Designing a minibinder against antibiotic biosynthesis monooxygenase

The target is antibiotic biosynthesis monooxygenase from Alphaproteobacteria.

Target sequence: MTTFRNAFAGALIAASPVAADVTLINLFEVPPGREAETLEAWGAARTFLSGEPGYIDTTLHRALDPEARYTFINVAHWESAEDFTRAIRRMHAAGVFPQIEGVVINPALYRAMRRDGAE

Starting binder: NSEEESVRFLKRFLRYFMERQPLNPELQELAEDILADEDATAEEVFEVLDKIEEAYPEKYLEIAMDFFFHR

The predicted pose of the binder on its target:
Amino acid sequence: MTTFRNAFAGALIAASPVAADVTLINLFEVPPGREAETLEAWGAARTFLSGEPGYIDTTLHRALDPEARYTFINVAHWESAEDFTRAIRRMHAAGVFPQIEGVVINPALYRAMRRDGAE
Amino acid sequence: NSEEESVRFLKRFLRYFMERQPLNPELQELAEDILADEDATAEEVFEVLDKIEEAYPEKYLEIAMDFFFHR
Repeated sequence: MTTFRNAFAGALIAASPVAADVTLINLFEVPPGREAETLEAWGAARTFLSGEPGYIDTTLHRALDPEARYTFINVAHWESAEDFTRAIRRMHAAGVFPQIEGVVINPALYRAMRRDGAE
Repeated sequence: NSEEESVRFLKRFLRYFMERQPLNPELQELAEDILADEDATAEEVFEVLDKIEEAYPEKYLEIAMDFFFHR
């Protein structure tokens, strides 16, 4: 009974650290020839957001396959969903709009759920 | 953006939120007062939105993502 109870306690502890931060994942469909403009707009947004409370980091990824649907994928970390939404609210109120004609984005917030491997 | 432009944007978001999530009586009154206040500052509208977020955190995230990213 004691060993079984400890296993449940360990599982509960492991779940707690993930609830603190959130991950923004934004998928970019970029028309041919719009890549440089997209990177410039992304840079302007990053410059604004990197100064906001709760910002942790961001990494922009480029597809290796030229036929991939998403040319870029941005993965950013924030201390909380509230920090992210407040930062986005401030960015839009300030008139910073990272929009490029023809570029389609699909941003959403995620939390890590399952992890396989050493991190 | 000027202060005035920022306030207009934030009030537009506040109205958008209220159309989709009924507020409790205290927050409804605060929201209506700030919308009617022609001298409201952006900071004052932020403060009302922060209270709404505290009361409805899951709906706030959903509605904010829809509004800011046109989802």

Every structure and binding outcome here comes from computational prediction rather than measurement.

1. The binder's E53 lies against the target's E82 and R86, forming a salt bridge with R86 and a hydrogen bond with T85. How does predicted affinity respond to E53Q? It rises, and this mutant becomes the best design so far. Q53 gives up the salt bridge, keeps the bond to T85 and adds one to the backbone of E82. Removing a negative charge beside that acidic residue may be worth more than the lost ion pair.

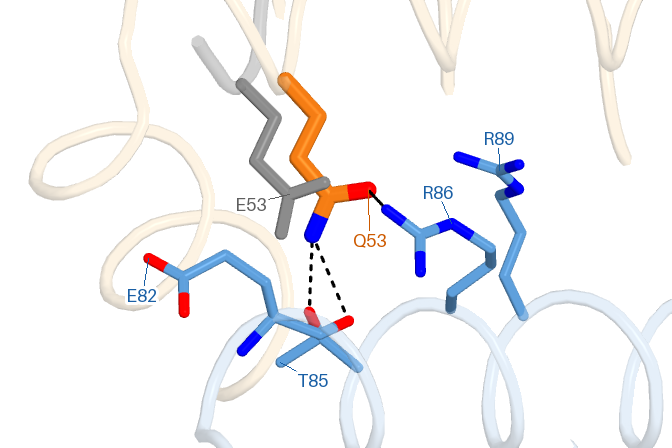
E53Q near the target's E82, T85, R86 and R89, with the old side chain gray, the new one orange and target residues blue. In every panel, a dashed line is a polar contact in that particular model; a bond that most other predictions lack is treated as absent in the text.

2. The binder's L61 only grazes the target's A81, T85 and L109. What happens to binding in the L61E mutant? It is predicted to drop sharply, so leucine stays. E61 rests against all three residues, but the binder's N1 loses its hold on the target's A93 and A94. A charge is probably costly against this largely nonpolar patch, where it must shed some of its water.

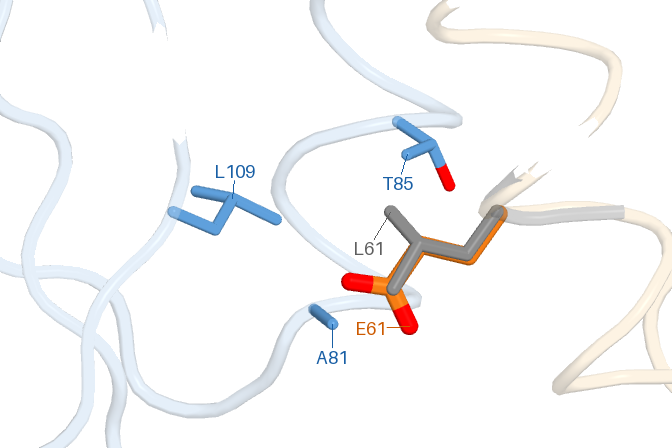
L61E beside the target's A81, T85 and L109.

3. The binder's N1 sits against the target's A93 and A94 and hydrogen-bonds to the backbone of each. Is N1M deleterious to binding? Yes, according to the prediction, and the change is dropped. M1 touches A93, A94 and G95 but makes neither bond, suggesting that greasy contact is a poor substitute for polar anchoring at the end of this target helix.

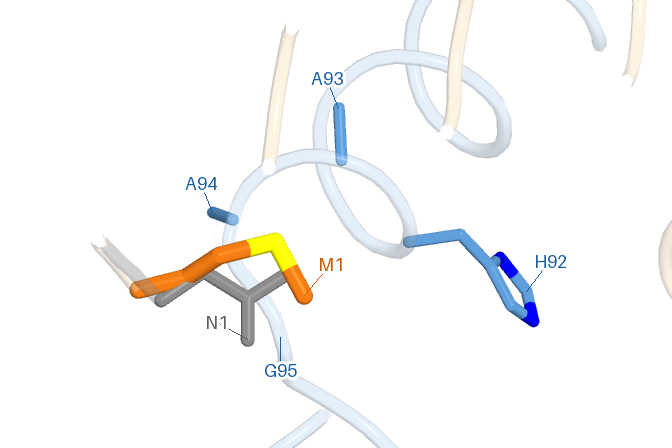
N1M with the target's H92, A93, A94 and G95.

4. The binder's A64, in its fourth helix, rests on the target's T85. Would you agree that A64G makes a better binder than the best design so far? The prediction disagrees: it binds worse, and alanine stays. G64 has no lasting contact with the target. Glycine removes the methyl group that met T85 and also tends to loosen helices, and either effect could contribute.

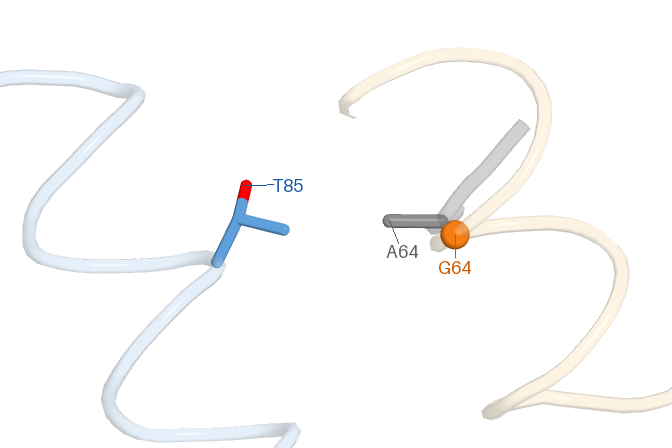
A64G next to the target's T85.

5. The binder's F9 contacts the target's H92 and A93, F46 lies against R89 and R90, and P57 brushes E82. If we introduce F9T, F46R and P57V, should we expect improvement? No, expect a steep decline, and none is kept. The mutant cannot be placed reliably on the target. Threonine may be too small to replace the ring, and R46 may repel the two target arginines, but the effects cannot be separated.

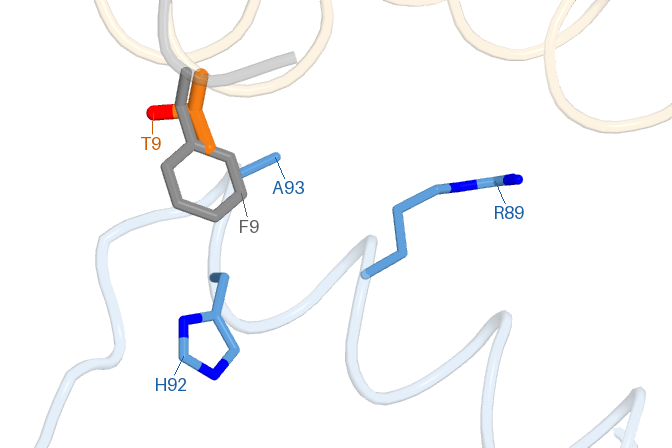
F9T with the target's R89, H92 and A93.

6. The binder's F69 nestles among the target's F84, I88, I105 and P107, while L61 skims A81, T85 and L109, and R71 just reaches P107 and A108. Is combining L61Y, F69M and R71L harmful or helpful? Very harmful to predicted binding, so the set is discarded. No dependable bound arrangement emerges. Losing the well-surrounded F69 ring is a plausible cause, although the other changes may share the blame.

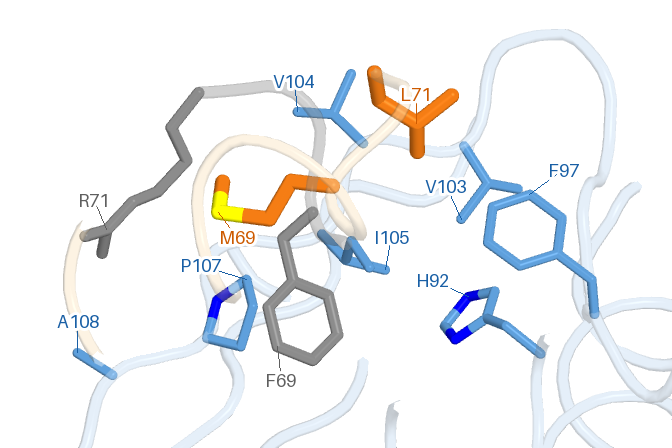
F69M and R71L among target residues including H92, I105, P107 and A108.

7. The binder's F68 presses against the target's I88, R89 and H92, and its backbone hydrogen-bonds to H92. What does F68L do to predicted affinity? It falls steeply, and phenylalanine is retained. This change alone leaves the binder's position on the target uncertain. Leucine is also hydrophobic, so the site appears to need something more, probably the size and flat face of an aromatic ring.

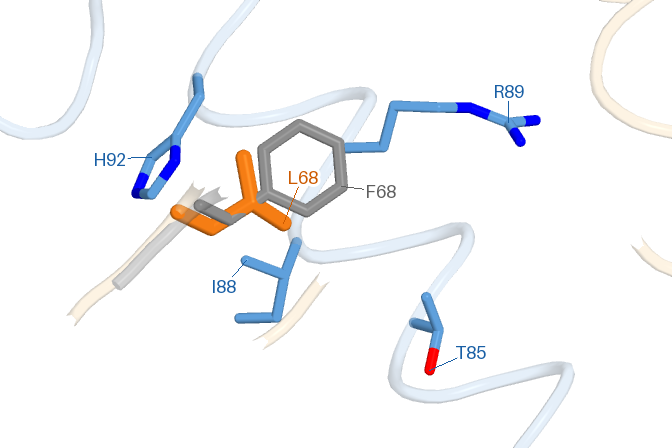
F68L beside the target's T85, I88, R89 and H92.

8. The binder's F9 rests on the target's H92 and A93, V45 makes no persistent target contact, and H70 grazes Q99. What becomes of binding with F9L, V45L and H70Y together? It is predicted to go up, and all three join E53Q in the best design so far. L9 keeps the same partners, L45 stays off the interface, and Y70 hydrogen-bonds to the backbone of the target's P107. The binder's F46 also reaches A93. The new bond may help, but no single change can be credited.

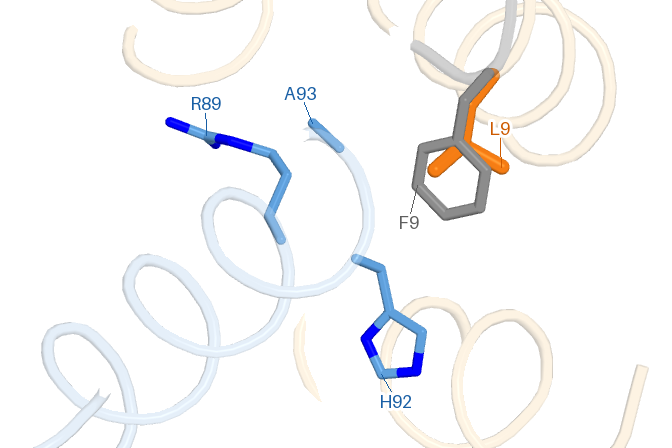
F9L with the target's R89, H92 and A93.

9. The binder's N1 hydrogen-bonds to the target backbone at A93 and A94, S6 does so at A93, and L9 touches H92 and A93. Are N1Y, S6V and L9H together deleterious? Yes, severely so in the prediction, and they are set aside. Y1 touches A94 and G95 and V6 touches A93, but their hydrogen bonds are gone, and H9 makes no stable contact. The binder's L61 gains contact with the target's L109, which seems too little to offset the loosened grip around A93.

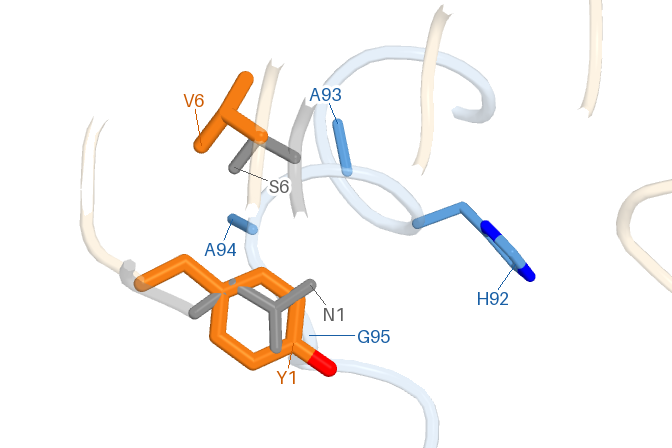
N1Y and S6V near the target's H92, A93, A94 and G95.

10. The binder's D50 forms salt bridges with the target's R86 and R89. Is it fair to claim that D50Q improves on the best design so far? No, it is predicted to bind far worse, so aspartate stays. Q50 manages only a hydrogen bond to R86. Compare position 53, where removing a charge helps: that residue lies against an acid, whereas D50 pairs with two positive side chains, so its charge probably matters much more.

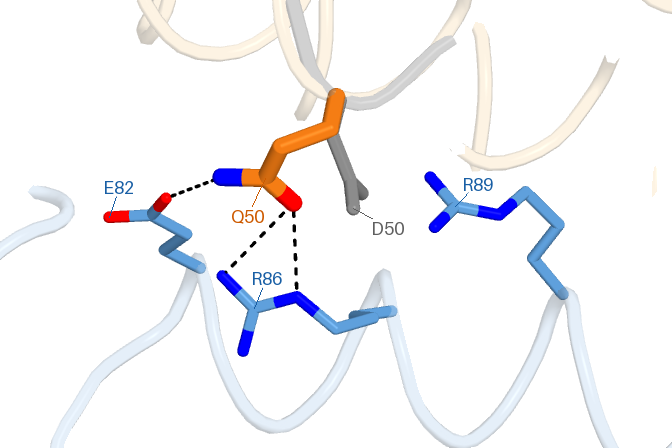
D50Q with the target's E82, R86 and R89.

11. Alongside D50's salt bridges to the target's R86 and R89, the binder's L61 now rests on A81, and Y70 bonds to the backbone of P107. Should we expect a gain from D50Y, L61I and Y70F? No, expect a large loss, and nothing carries forward. The prediction offers no trustworthy placement. Since D50Q is so costly alone, losing that charge may be explanation enough, leaving the effects of isoleucine and the missing Y70 hydroxyl unknown.

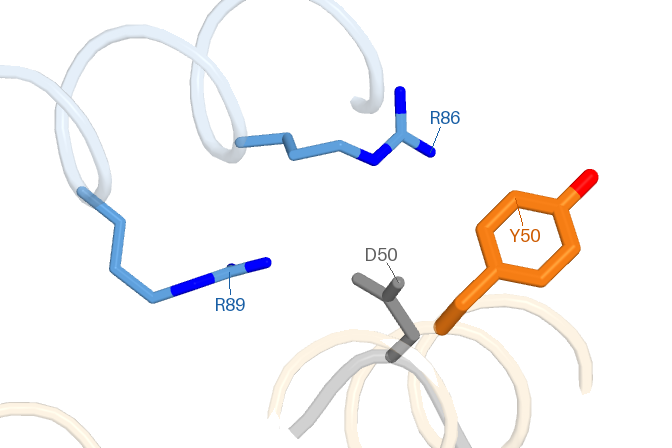
D50Y beside the target's R86 and R89.

12. The binder's F46 lies against the target's R89, R90 and A93, P57 brushes E82, and M65 contacts F84 and A108. Do F46Q, P57Y and M65R help or harm? Together they greatly harm predicted binding and are dropped. Q46 hydrogen-bonds to R89 and Y57 leans on E82, but R65 finds no steady partner. Elsewhere in the binder, F13 and L61 gain contacts while N1 and S6 lose some. Giving up nonpolar packing at positions 46 and 65 may outweigh the additions.

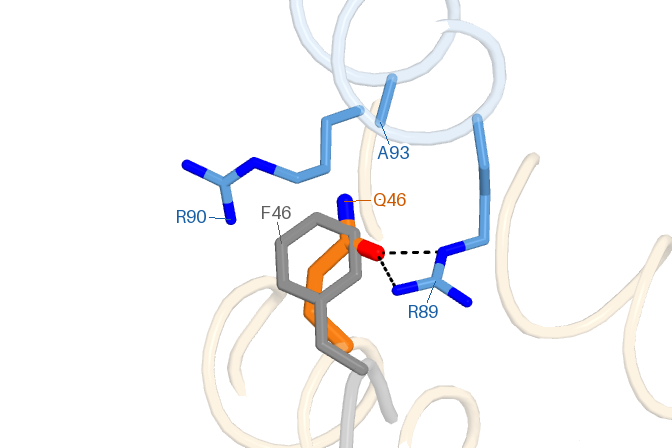
F46Q with the target's R89, R90 and A93.

13. The binder's F69 sits in the patch formed by the target's F84, I88, I105 and P107. Which way does predicted affinity move with F69E? It falls a long way, so F69 remains. The mutant has no convincing bound position from which to read contacts. A likely reason is that glutamate removes the ring's broad surface and brings a charge to nonpolar side chains that cannot compensate for it.

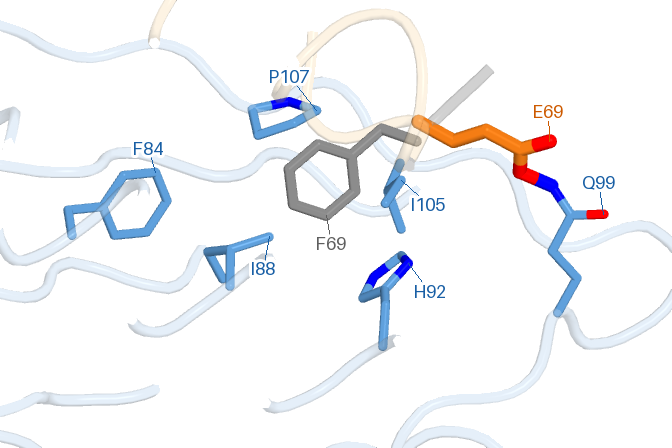
F69E among target residues including F84, I88, I105 and P107.

14. The binder's F46 meets the target's R89, R90 and A93 through packing alone. What happens to binding in the F46H mutant? It is predicted to go up, making this the best design so far. H46 still lies against R89 and R90, and now hydrogen-bonds to R89 through both side chain and backbone. The binder's F13 also gains contact with R89, and its M65 with T85. Histidine may suit this polar surface because it combines a flat ring with hydrogen bonding.

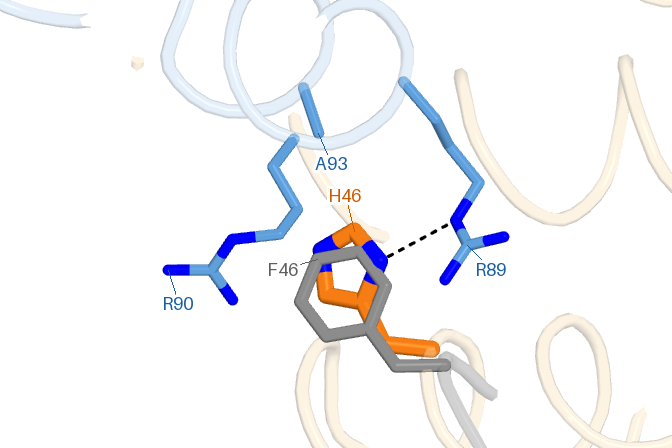
F46H beside the target's R89, R90 and A93.

15. The binder's Q53 hydrogen-bonds to the target's T85 and the backbone of E82. Does Q53M damage binding? No, it is predicted to be about neutral, and Q53 stays. M53 trades those bonds for packing against E82 and R86, while the binder's M65 loses contact with T85. That two different uncharged residues fare alike suggests that the earlier gain from E53Q owes more to removing the charge than to a particular hydrogen bond.

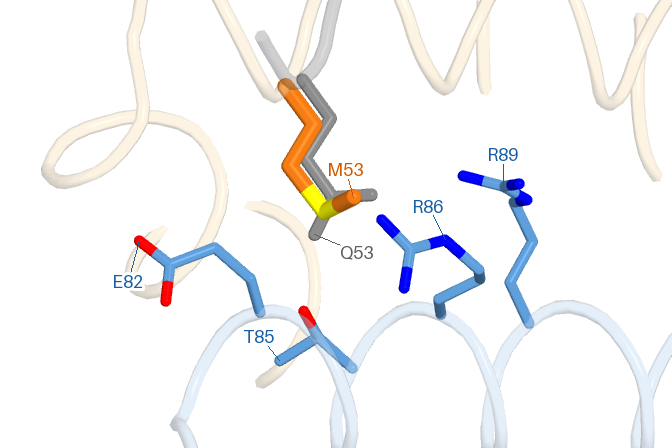
Q53M near the target's E82, T85, R86 and R89.

16. The binder's N1 bonds to the target's A93 and A94, Q53 bonds to E82 and T85, and F68 lies against I88, R89 and H92. Would you accept that N1W, Q53Y and F68A make a better binder? The prediction says it is far worse, and none is adopted. W1 spreads over A93, A94, G95 and F97, keeping only the bond to A93, and Y53 keeps only the bond to E82. A68 scarcely reaches I88, H92 and Q99, and the binder's L9, F13 and M65 also lose contacts. Given F68L, the missing ring is the leading suspect.

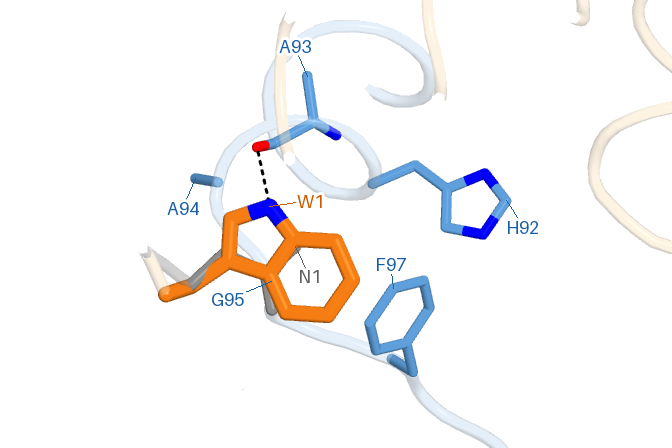
N1W with the target's H92, A93, A94, G95 and F97.

17. The binder's D50 pairs with the target's R86 and R89, P57 lightly touches E82, and F68 rests on I88, R89 and H92. If we introduce D50P, P57A and F68Q, should the binder improve? No, a large decline is expected, and the best design so far stands. Where this mutant would sit is unresolved. It loses both a charge and a ring that earlier single changes show to matter, and proline may also disrupt the binder's third helix.

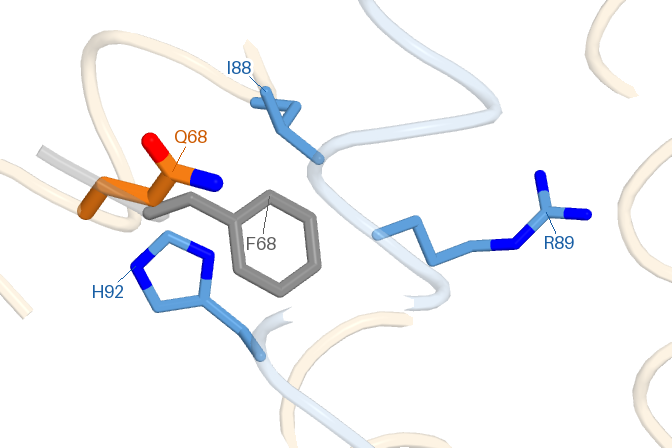
F68Q laid onto the earlier design's pose, with the target's I88, R89 and H92.

The best design overall is the mutant from step 14, which carries F9L, V45L, F46H, E53Q and H70Y. It is predicted to bind far better than the starting design, and its interface is modelled with confidence.

Final sequence: NSEEESVRLLKRFLRYFMERQPLNPELQELAEDILADEDATAEELHEVLDKIQEAYPEKYLEIAMDFFFYR

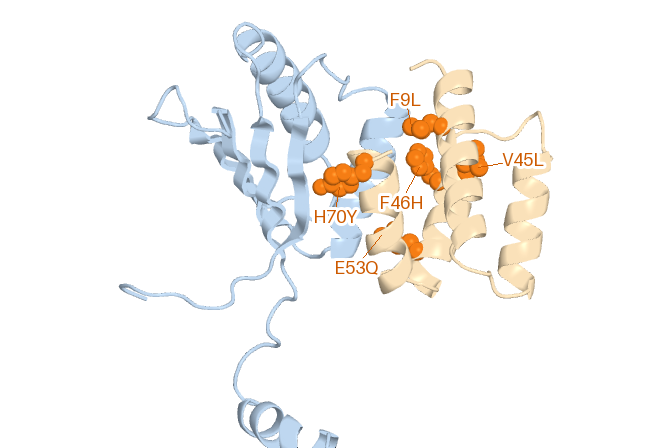
The whole final complex, with the target pale blue, the binder pale orange and the side chains that differ from the start as orange spheres.

What, then, does this target want from a binder? The predictions favor phenylalanines at binder positions 68 and 69, the first against the target's I88, R89 and H92 and the second in the nonpolar patch of F84, I88, I105 and P107. They also favor a negative charge at binder position 50, paired with the target's R86 and R89, and histidine at position 46, which both packs and hydrogen-bonds to R89. Position 53, beside the target's E82, does better uncharged, with glutamine and methionine about equal.

Around these anchors, the predictions favor keeping the binder's N1 bonded to the target backbone at A93 and A94, and its A64 against T85. The binder's S6, L9, L45, M65 and Y70 belong to the favored design too, but are tested only in combinations, so their individual worth is uncertain.

The predictions argue against losing the ring at binder position 68, neutralizing 50, placing glutamate at 61 or 69, putting glycine at 64, or trading the hydrogen bonds of N1 for bulk. Several mutants gain contacts and still fare worse, so matching each side chain to the chemistry of the patch it faces appears to matter more than touching more of the target.